# Editing a minibinder against SpoVG

The target is the bacterial putative septation protein SpoVG.

Target sequence: MQITDVKIRKVATEGRMKALASITLDHEFVVHDLRIIEGSSGLFVAMPSKRTPEGIFRDIAHPINGEMRQKVEAAVLETYSNMDVEILDPQHVSYGTHE

Starting binder: QSPREIAERNLNRALAELRREDGLSEKDVEEIRRGYREIIKEMGGYKLPEAFLNMVLVKVMAKVLRKKGKITESEARQSYVAADDEYDRWKRSQ

Computed backbone of the complex, before any changes:
Amino acid sequence: MQITDVKIRKVATEGRMKALASITLDHEFVVHDLRIIEGSSGLFVAMPSKRTPEGIFRDIAHPINGEMRQKVEAAVLETYSNMDVEILDPQHVSYGTHE
Amino acid sequence: QSPREIAERNLNRALAELRREDGLSEKDVEEIRRGYREIIKEMGGYKLPEAFLNMVLVKVMAKVLRKKGKITESEARQSYVAADDEYDRWKRSQ
Repeated sequence: MQITDVKIRKVATEGRMKALASITLDHEFVVHDLRIIEGSSGLFVAMPSKRTPEGIFRDIAHPINGEMRQKVEAAVLETYSNMDVEILDPQHVSYGTHE
Repeated sequence: QSPREIAERNLNRALAELRREDGLSEKDVEEIRRGYREIIKEMGGYKLPEAFLNMVLVKVMAKVLRKKGKITESEARQSYVAADDEYDRWKRSQ
């Protein structure tokens, strides 16, 4: 199963959630509401989830093995980091950081 | 009702939900209860803001649920981060 598209919207807020993401699988299936979150050990990718009344998060769509989970996380985080490269080039105007 | 009584009611309500939804044993429930009370005592007791007490409760529950295989590491990390963010937002609103 291949990740065939990743779309990211940065969130201009002061919380630990940095961006929202969507992934497309095999050109046929999209999963919305993935989140890029600043954790204590760095950025991680959270799957779409519901928060219970007790405050516990439960994933509603997720990889079922470690290989697929790492593939999703790597694709999303790589796309996220590449958005910042355009900002560092003084000869180009960044298109992704000005909502 | 005293701050302790409110906090204990909230604790007992949350634990009842976890027993019903996740099938936690009495031993596991007592692990959460003991961990929560111990942290609250160390941090200053029940005079702490209710928002802080709720944050601690969520974190202790998530830790024990992960340890017992009832939630994934990812679900636990999300729960921890959200608890911190919610408390931080509450602090900024005061």

All structures and outcomes here are computed rather than measured, with each effect judged by comparing the scores of predicted interfaces.

## Step 1: Asp22 to Phe

Asp22, in the binder's first helix, forms a salt bridge with target Arg58. With Phe there, the score is essentially unchanged. The ring packs against Arg58, perhaps making up for the lost charge pair. The starting design remains the template, the best design so far, on which each edit is made.

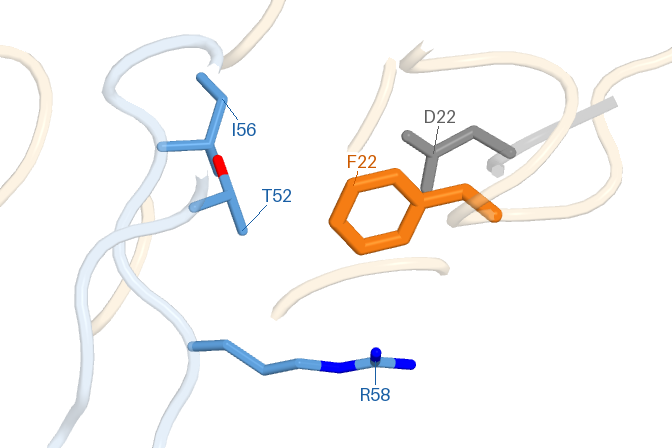
Asp22 to Phe near target Thr52, Ile56 and Arg58, with the old side chain gray, the new one orange and target residues blue. Only one of the repeated predictions is pictured each time, with dashes for its possible hydrogen bonds; a bond that most other predictions lack is treated as absent in the text.

## Step 2: Asp22 to Phe and Asp84 to Tyr

The edit at binder Asp22, partner of target Arg58, returns alongside one at Asp84, which grazes target Arg16 from helix 4. The modelled interaction gets stronger, and both edits enter the template.

Phe22 lies against Arg58 and Tyr84 against Arg16. Binder Glu21 now forms a salt bridge with Arg58, while binder Asp85 and Asp88 lose theirs with Arg16. Since Phe22 alone was neutral, the gain probably comes from Tyr84 or the combination.

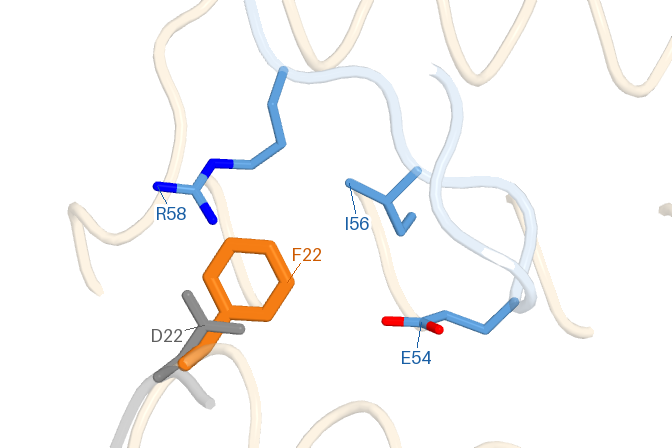
Asp22 to Phe with target Glu54, Ile56 and Arg58.

## Step 3: Glu75 to Asp and Arg77 to His

In binder helix 4, Glu75 lies along target Phe57, Arg58 and Asp59 and hydrogen-bonds to the Asp59 backbone, while Arg77 rests on target Phe44. The pair is computed to be highly unfavorable and is dropped. No reliable binding arrangement emerges. Both replacements are shorter and may fail to reach their partners.

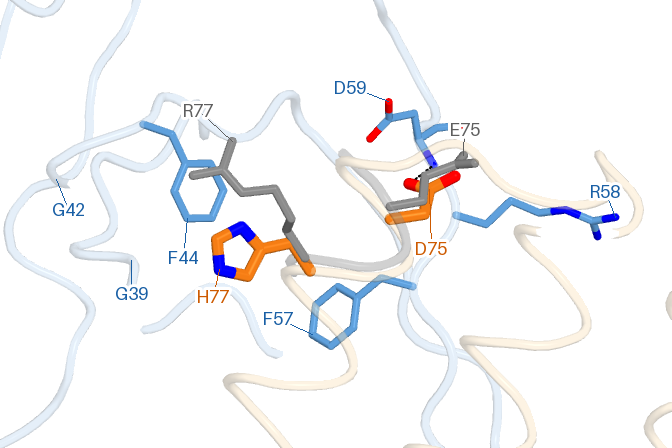
Glu75 to Asp and Arg77 to His with target Phe44, Phe57, Arg58 and Asp59.

## Step 4: Leu18 to Phe and Glu21 to Asp

Both sit in binder helix 1, where Leu18 touches target Glu54 and Glu21 pairs with target Arg58. Predicted affinity is lower, so the template stands.

Phe18 keeps the Glu54 contact, but Asp21 gives up the salt bridge and sits near Glu54, a like charge. Binder Phe22 also leaves Arg58. Trading attraction for repulsion could explain the loss, though Phe18 may contribute.

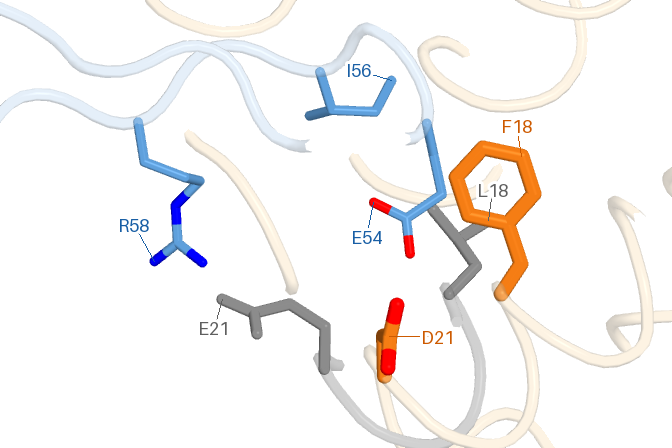
Leu18 to Phe and Glu21 to Asp with target Glu54, Ile56 and Arg58.

## Step 5: Phe22 to Leu and Glu75 to Arg

Binder Phe22 covers target Arg58, and binder Glu75 bonds to the backbone of target Asp59, close to its negative side chain. The variant is far inferior by the score and is discarded.

Its placement on the target is uncertain. Arg75 could in principle pair with Asp59, but it cannot accept a backbone hydrogen bond and would bring positive charge near Arg58. The effect of Leu22 cannot be separated.

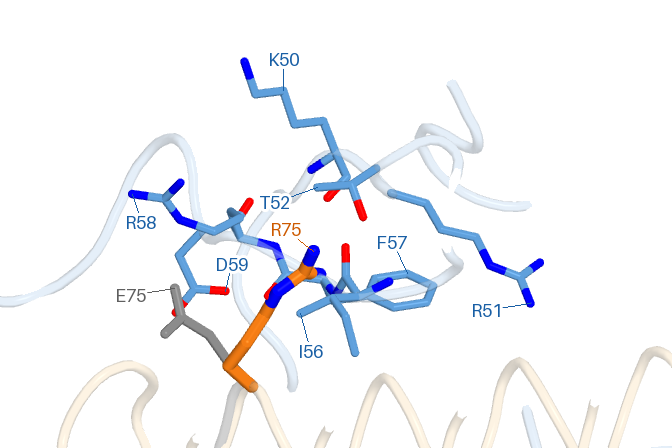
Glu75 to Arg, overlaid on the earlier design's pose, with target Phe57, Arg58 and Asp59.

## Step 6: Glu21 to Lys

This edit reverses the charge of binder Glu21, the salt-bridge partner of target Arg58. The modelled interaction weakens, and Glu21 stays. Lys21 only brushes target Thr52. Binder Val58 regains a contact with target Gly55, apparently too little to replace the charge pair.

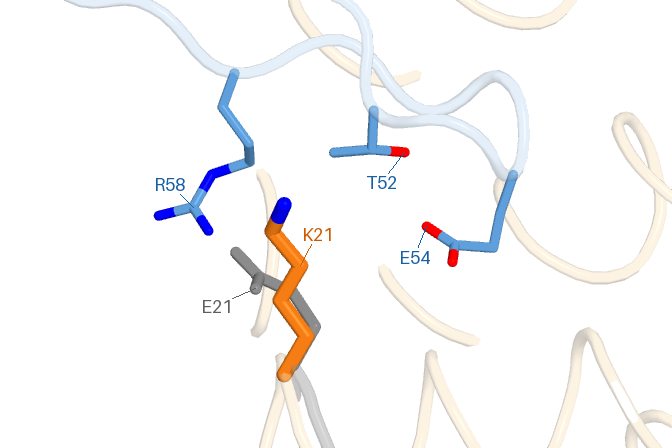
Glu21 to Lys with target Thr52, Glu54 and Arg58.

## Step 7: Ala62 to Asp and Gln78 to Met

Ala62, in binder helix 3, lightly touches target Ile56. Gln78, in helix 4, hydrogen-bonds to target Arg35, Ser49 and Asp59 and packs on target Ala46 and Phe57. Predicted affinity falls sharply, and neither edit is kept.

Met78 loses the hydrogen bonds but lies against target Ile37, Phe44, Ala46 and Phe57. Asp62 makes no lasting contact, and binder Leu65 and Ile71 come off Ile56 as binder Leu18 and Met61 move onto it. A carboxylate may disturb this hydrophobic cluster, though either edit could be responsible.

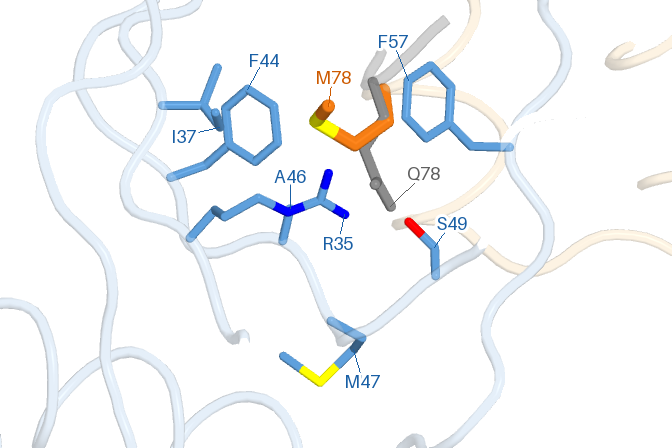
Gln78 to Met with target Arg35, Ile37, Phe44, Ala46, Ser49 and Phe57.

## Step 8: Glu17 to Phe

Glu17, in binder helix 1, sits close to the like charge of target Glu54. Replacing it is computed to be unfavorable, so the template is unchanged.

Phe17 packs on target Thr52 and Glu54, but binder Leu18 loses Glu54 and binder Glu21 loses its bridge to target Arg58. Removing the repulsion seems to gain less than displacing these neighbors costs.

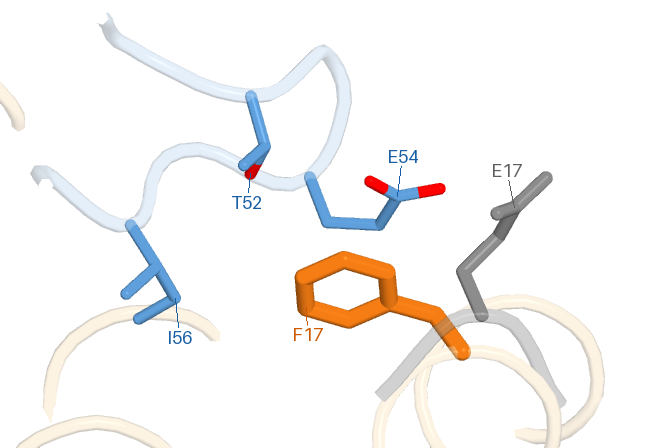
Glu17 to Phe with target Thr52, Glu54 and Ile56.

## Step 9: Glu21 to Trp

A large aromatic residue replaces binder Glu21, which pairs with target Arg58. The result is inferior by the score and is set aside. Trp21 rests on target Thr52 instead. Asp, Lys and Trp all forfeit the salt bridge, suggesting that this position needs both the charge and the reach of glutamate.

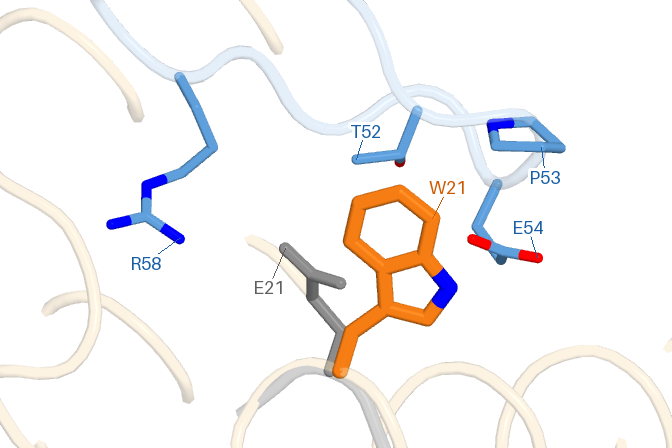
Glu21 to Trp with target Thr52, Pro53, Glu54 and Arg58.

## Step 10: Glu75 to Phe and Gln78 to Glu

Binder Glu75 bonds to the backbone of target Asp59, and binder Gln78 to target Arg35, Ser49 and Asp59. Predicted affinity is much lower, and both edits are dropped. The model cannot place this binder with confidence. Phe75 has no side-chain hydrogen-bond acceptor and Glu78 would put negative charge near Asp59, so either might be the cause.

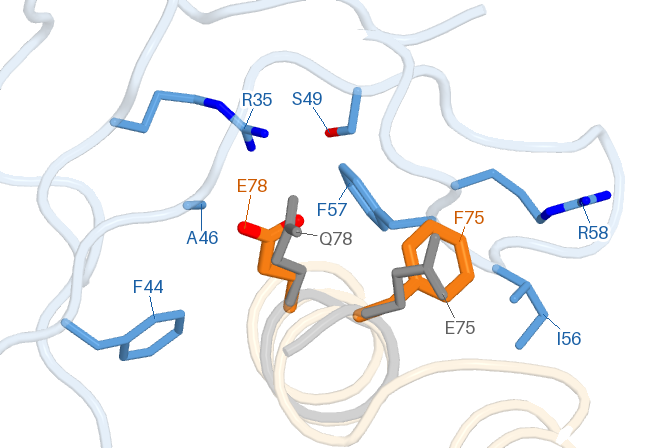
Glu75 to Phe and Gln78 to Glu, overlaid on the earlier design's pose, with target Arg35, Ser49, Phe57 and Arg58.

## Step 11: Ser79 to Val

Ser79, in binder helix 4, sits against target Ile56 and hydrogen-bonds to the backbone of target Phe57. With this single edit the modelled interaction gets much weaker, so Ser79 stays. No dependable pose is found. Valine lacks the hydroxyl and adds a branch, probably a poor fit so close to the target's backbone.

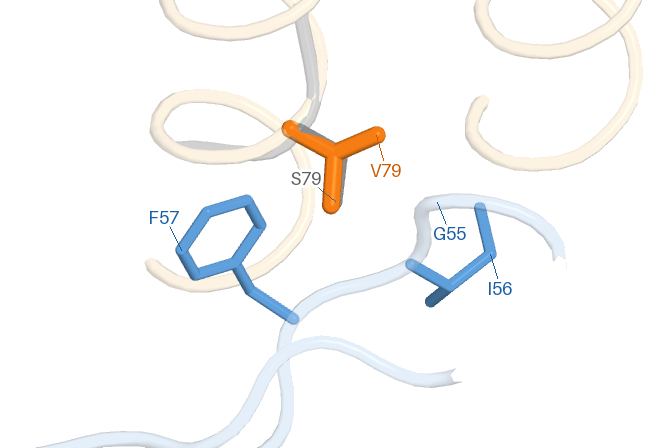
Ser79 to Val, overlaid on the earlier design's pose, with target Gly55, Ile56 and Phe57.

## Step 12: Ala62 to Arg

Binder Ala62 makes only glancing contact with target Ile56. Arginine leaves predicted affinity about level and is not adopted.

Arg62 also just grazes Ile56. Binder Met61 gains a contact with Ile56, and binder Gln78 gains target Ile37 while losing its bond to target Asp59. There appears to be room at position 62 for a long, flexible side chain.

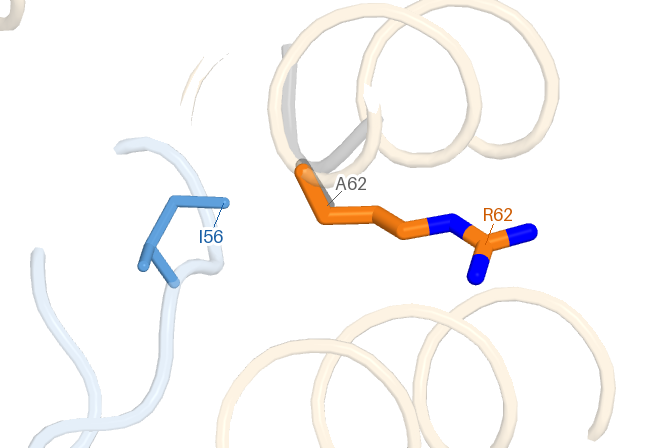
Ala62 to Arg with target Ile56.

## Step 13: Glu75 to Tyr and Glu86 to Arg

In binder helix 4, Glu75 holds the backbone of target Asp59, and Glu86 forms a salt bridge with target Arg51. The edits are computed to be strongly unfavorable, and the template stands.

The prediction settles on no trustworthy pose. Arg86 would face a like charge, and Tyr75 may be unable to reproduce the backbone bond. Every replacement of Glu75 has fared very poorly, although always beside a second edit.

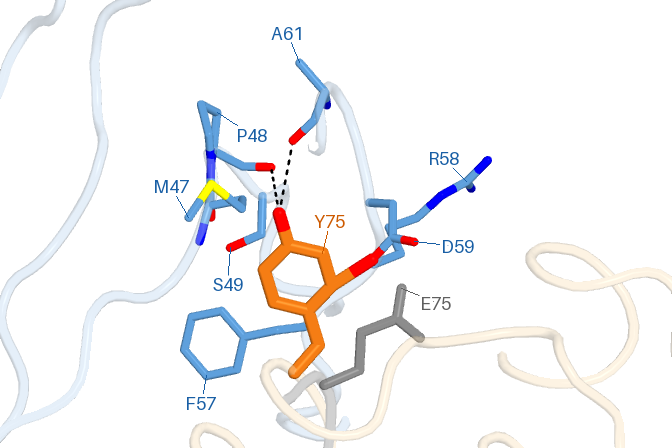
Glu75 to Tyr with target Ser49, Phe57, Arg58 and Asp59.

## Step 14: Gln78 to Asn and Ser79 to Leu

Binder Gln78 bonds to target Arg35, Ser49 and Asp59, and its neighbor Ser79 to the backbone of target Phe57. The variant is greatly inferior by the score and is not kept. Its position on the target is unresolved. Like valine, Leu79 removes the hydroxyl and adds bulk, which may be enough regardless of the shorter Asn78.

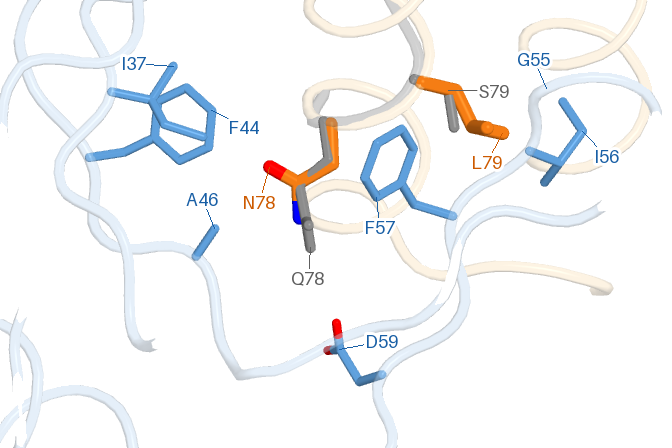
Gln78 to Asn and Ser79 to Leu, overlaid on the earlier design's pose, with target Ala46, Ile56, Phe57 and Asp59.

## Step 15: Gln78 to Arg

Binder Gln78, with its hydrogen bonds to target Arg35, Ser49 and Asp59 and its packing on target Ala46 and Phe57, now changes alone. Predicted affinity is higher, and Arg78 joins the template.

The hydrogen bonds disappear, and Arg78 lies near the like charge of Arg35. However, it packs on target Ile37 and Phe57, and binder Ser74 gains a hydrogen bond to target Arg69. These contacts only partly explain the gain, but glutamine's polar bonds appear dispensable.

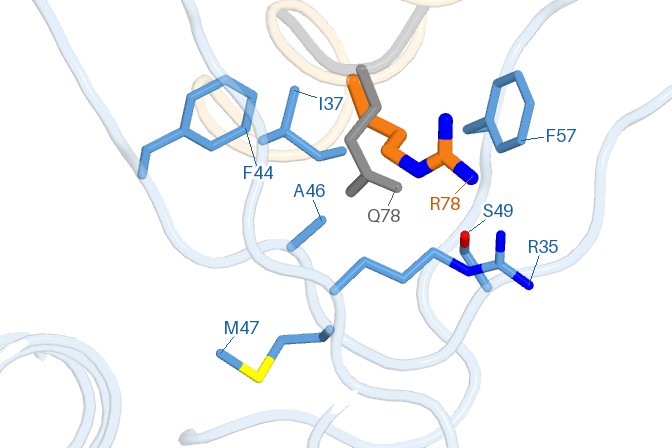
Gln78 to Arg with target Arg35, Ile37, Ala46, Ser49 and Phe57.

## Step 16: Ser74 to Gln and Asp85 to Trp

In binder helix 4, Ser74 bonds to target Arg69, while Asp85 touches target Arg16 and bonds to its backbone. The modelled interaction becomes far weaker, and both edits are dropped.

Gln74 only skims target Phe44 and Arg69, and Trp85 lies on target Gly15 and Arg16. Both hydrogen bonds are gone, and the extra bulk apparently cannot compensate.

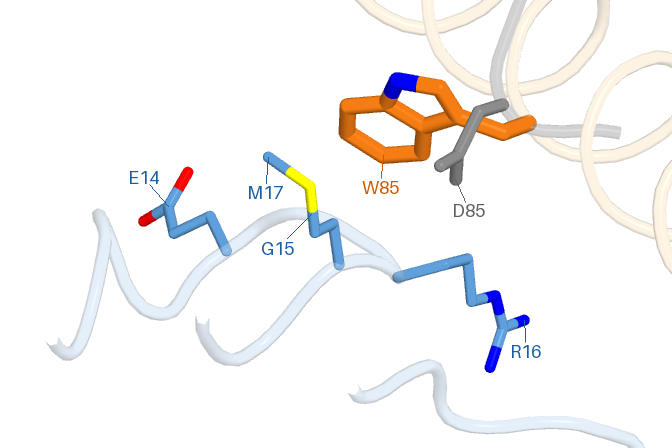
Asp85 to Trp with target Glu14, Gly15, Arg16 and Met17.

## Step 17: Thr72 to Ser and Arg78 to Leu

Thr72, in the binder loop before helix 4, grazes target Asp59. Binder Arg78 packs on target Ile37 and Phe57, close to target Arg35. This pair is computed to be favorable and is carried forward.

Ser72 touches Asp59 just as lightly. Leu78 nestles among target Ile37, Ala46, Phe57 and Tyr95, and binder Tyr84 returns to target Arg16. Filling a hydrophobic patch while removing the repulsion from Arg35 is the likely benefit, though the two edits are not tested separately.

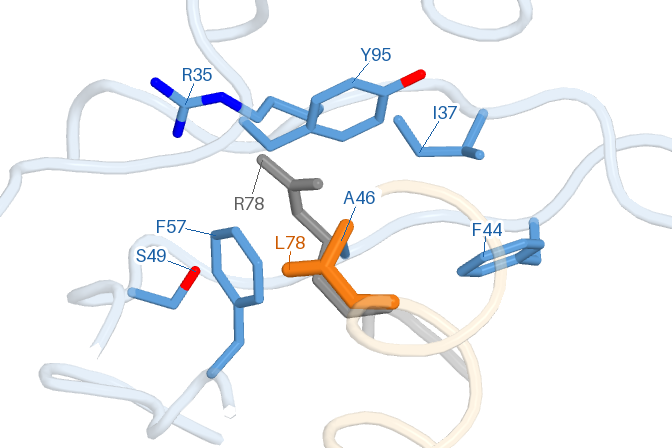
Arg78 to Leu with target Arg35, Ile37, Ala46, Phe57 and Tyr95.

## Step 18: Asn54 to Arg and Leu78 to His

Asn54, in binder helix 3, has no consistent target contact, while binder Leu78 touches target Ile37, Ala46, Phe57 and Tyr95. The score hardly moves, and the template stays.

Arg54 also makes no stable contact. His78 keeps all of leucine's partners except Tyr95, and binder Asp85 picks up target Arg16. The patch seems to accept a somewhat polar ring that preserves most of the packing.

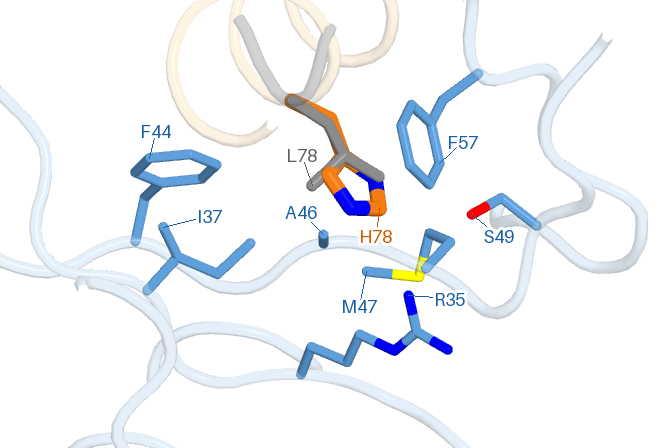
Leu78 to His with target Ile37, Phe44, Ala46 and Phe57.

## Step 19: Arg92 to Leu

Arg92, at the end of binder helix 4, just reaches target Glu14. Predicted affinity is about the same with leucine, so Arg92 is retained. Leu92 has no persistent target contact. Binder Asp88 regains its salt bridge with target Arg16 as binder Tyr84 slips off it, so these may be interchangeable contacts at the interface's edge.

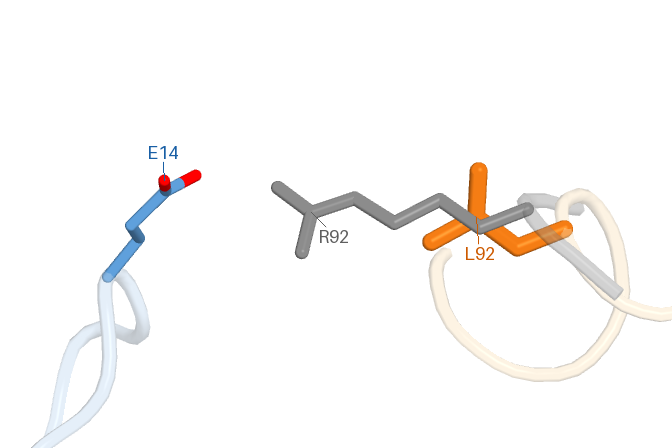
Arg92 to Leu with target Glu14.

## The resulting design and the target's preferences

The best design is the template from step 17, carrying Asp22 to Phe, Thr72 to Ser, Gln78 to Leu and Asp84 to Tyr. Its interface is confidently modelled, and its predicted affinity is much higher than that of the starting binder.

Final binder: QSPREIAERNLNRALAELRREFGLSEKDVEEIRRGYREIIKEMGGYKLPEAFLNMVLVKVMAKVLRKKGKISESEARLSYVAAYDEYDRWKRSQ

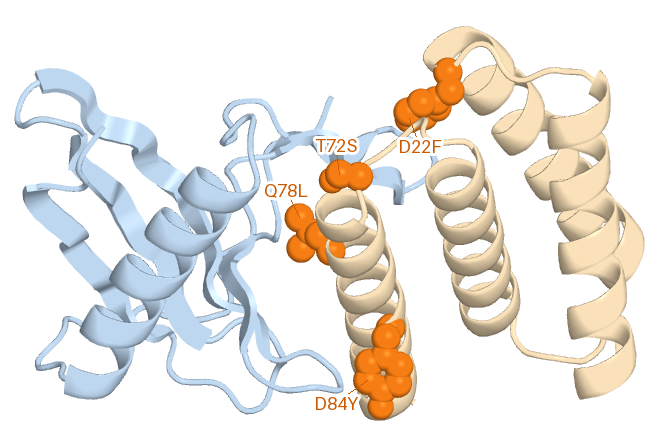
The whole final complex, with the target pale blue, the binder pale orange and side chains that differ from the start as orange spheres.

The predictions favor a binder whose helix 4 meets the target strand from Ile56 to Asp59 with precisely sized polar groups. Binder Ser79 supplies a small hydroxyl for the Phe57 backbone. Binder Glu75 reaches the Asp59 backbone, though the evidence for keeping it comes only from paired edits.

Beside these bonds, the predictions favor packing. Binder position 78 should cover target Ile37 and Phe57, with leucine in the best design and histidine comparable. Binder Phe22, Leu65 and Ile71 surround target Ile56, while binder Arg77 and Val81 rest on target Phe44.

The target's arginines are met by binder Glu21 at Arg58, Glu86 at Arg51, Ser74 at Arg69 and Tyr84 at Arg16, with Glu21 the best supported by single edits. Binder positions 54 and 92 appear tolerant.

The predictions disfavor larger hydrophobic residues at binder position 79, replacement of Glu75, and edits that break the bridge from binder Glu21 to target Arg58. Less certainly, they argue against an acid at binder position 62 and against trading the hydrogen bonds of binder Ser74 and Asp85 for bulk.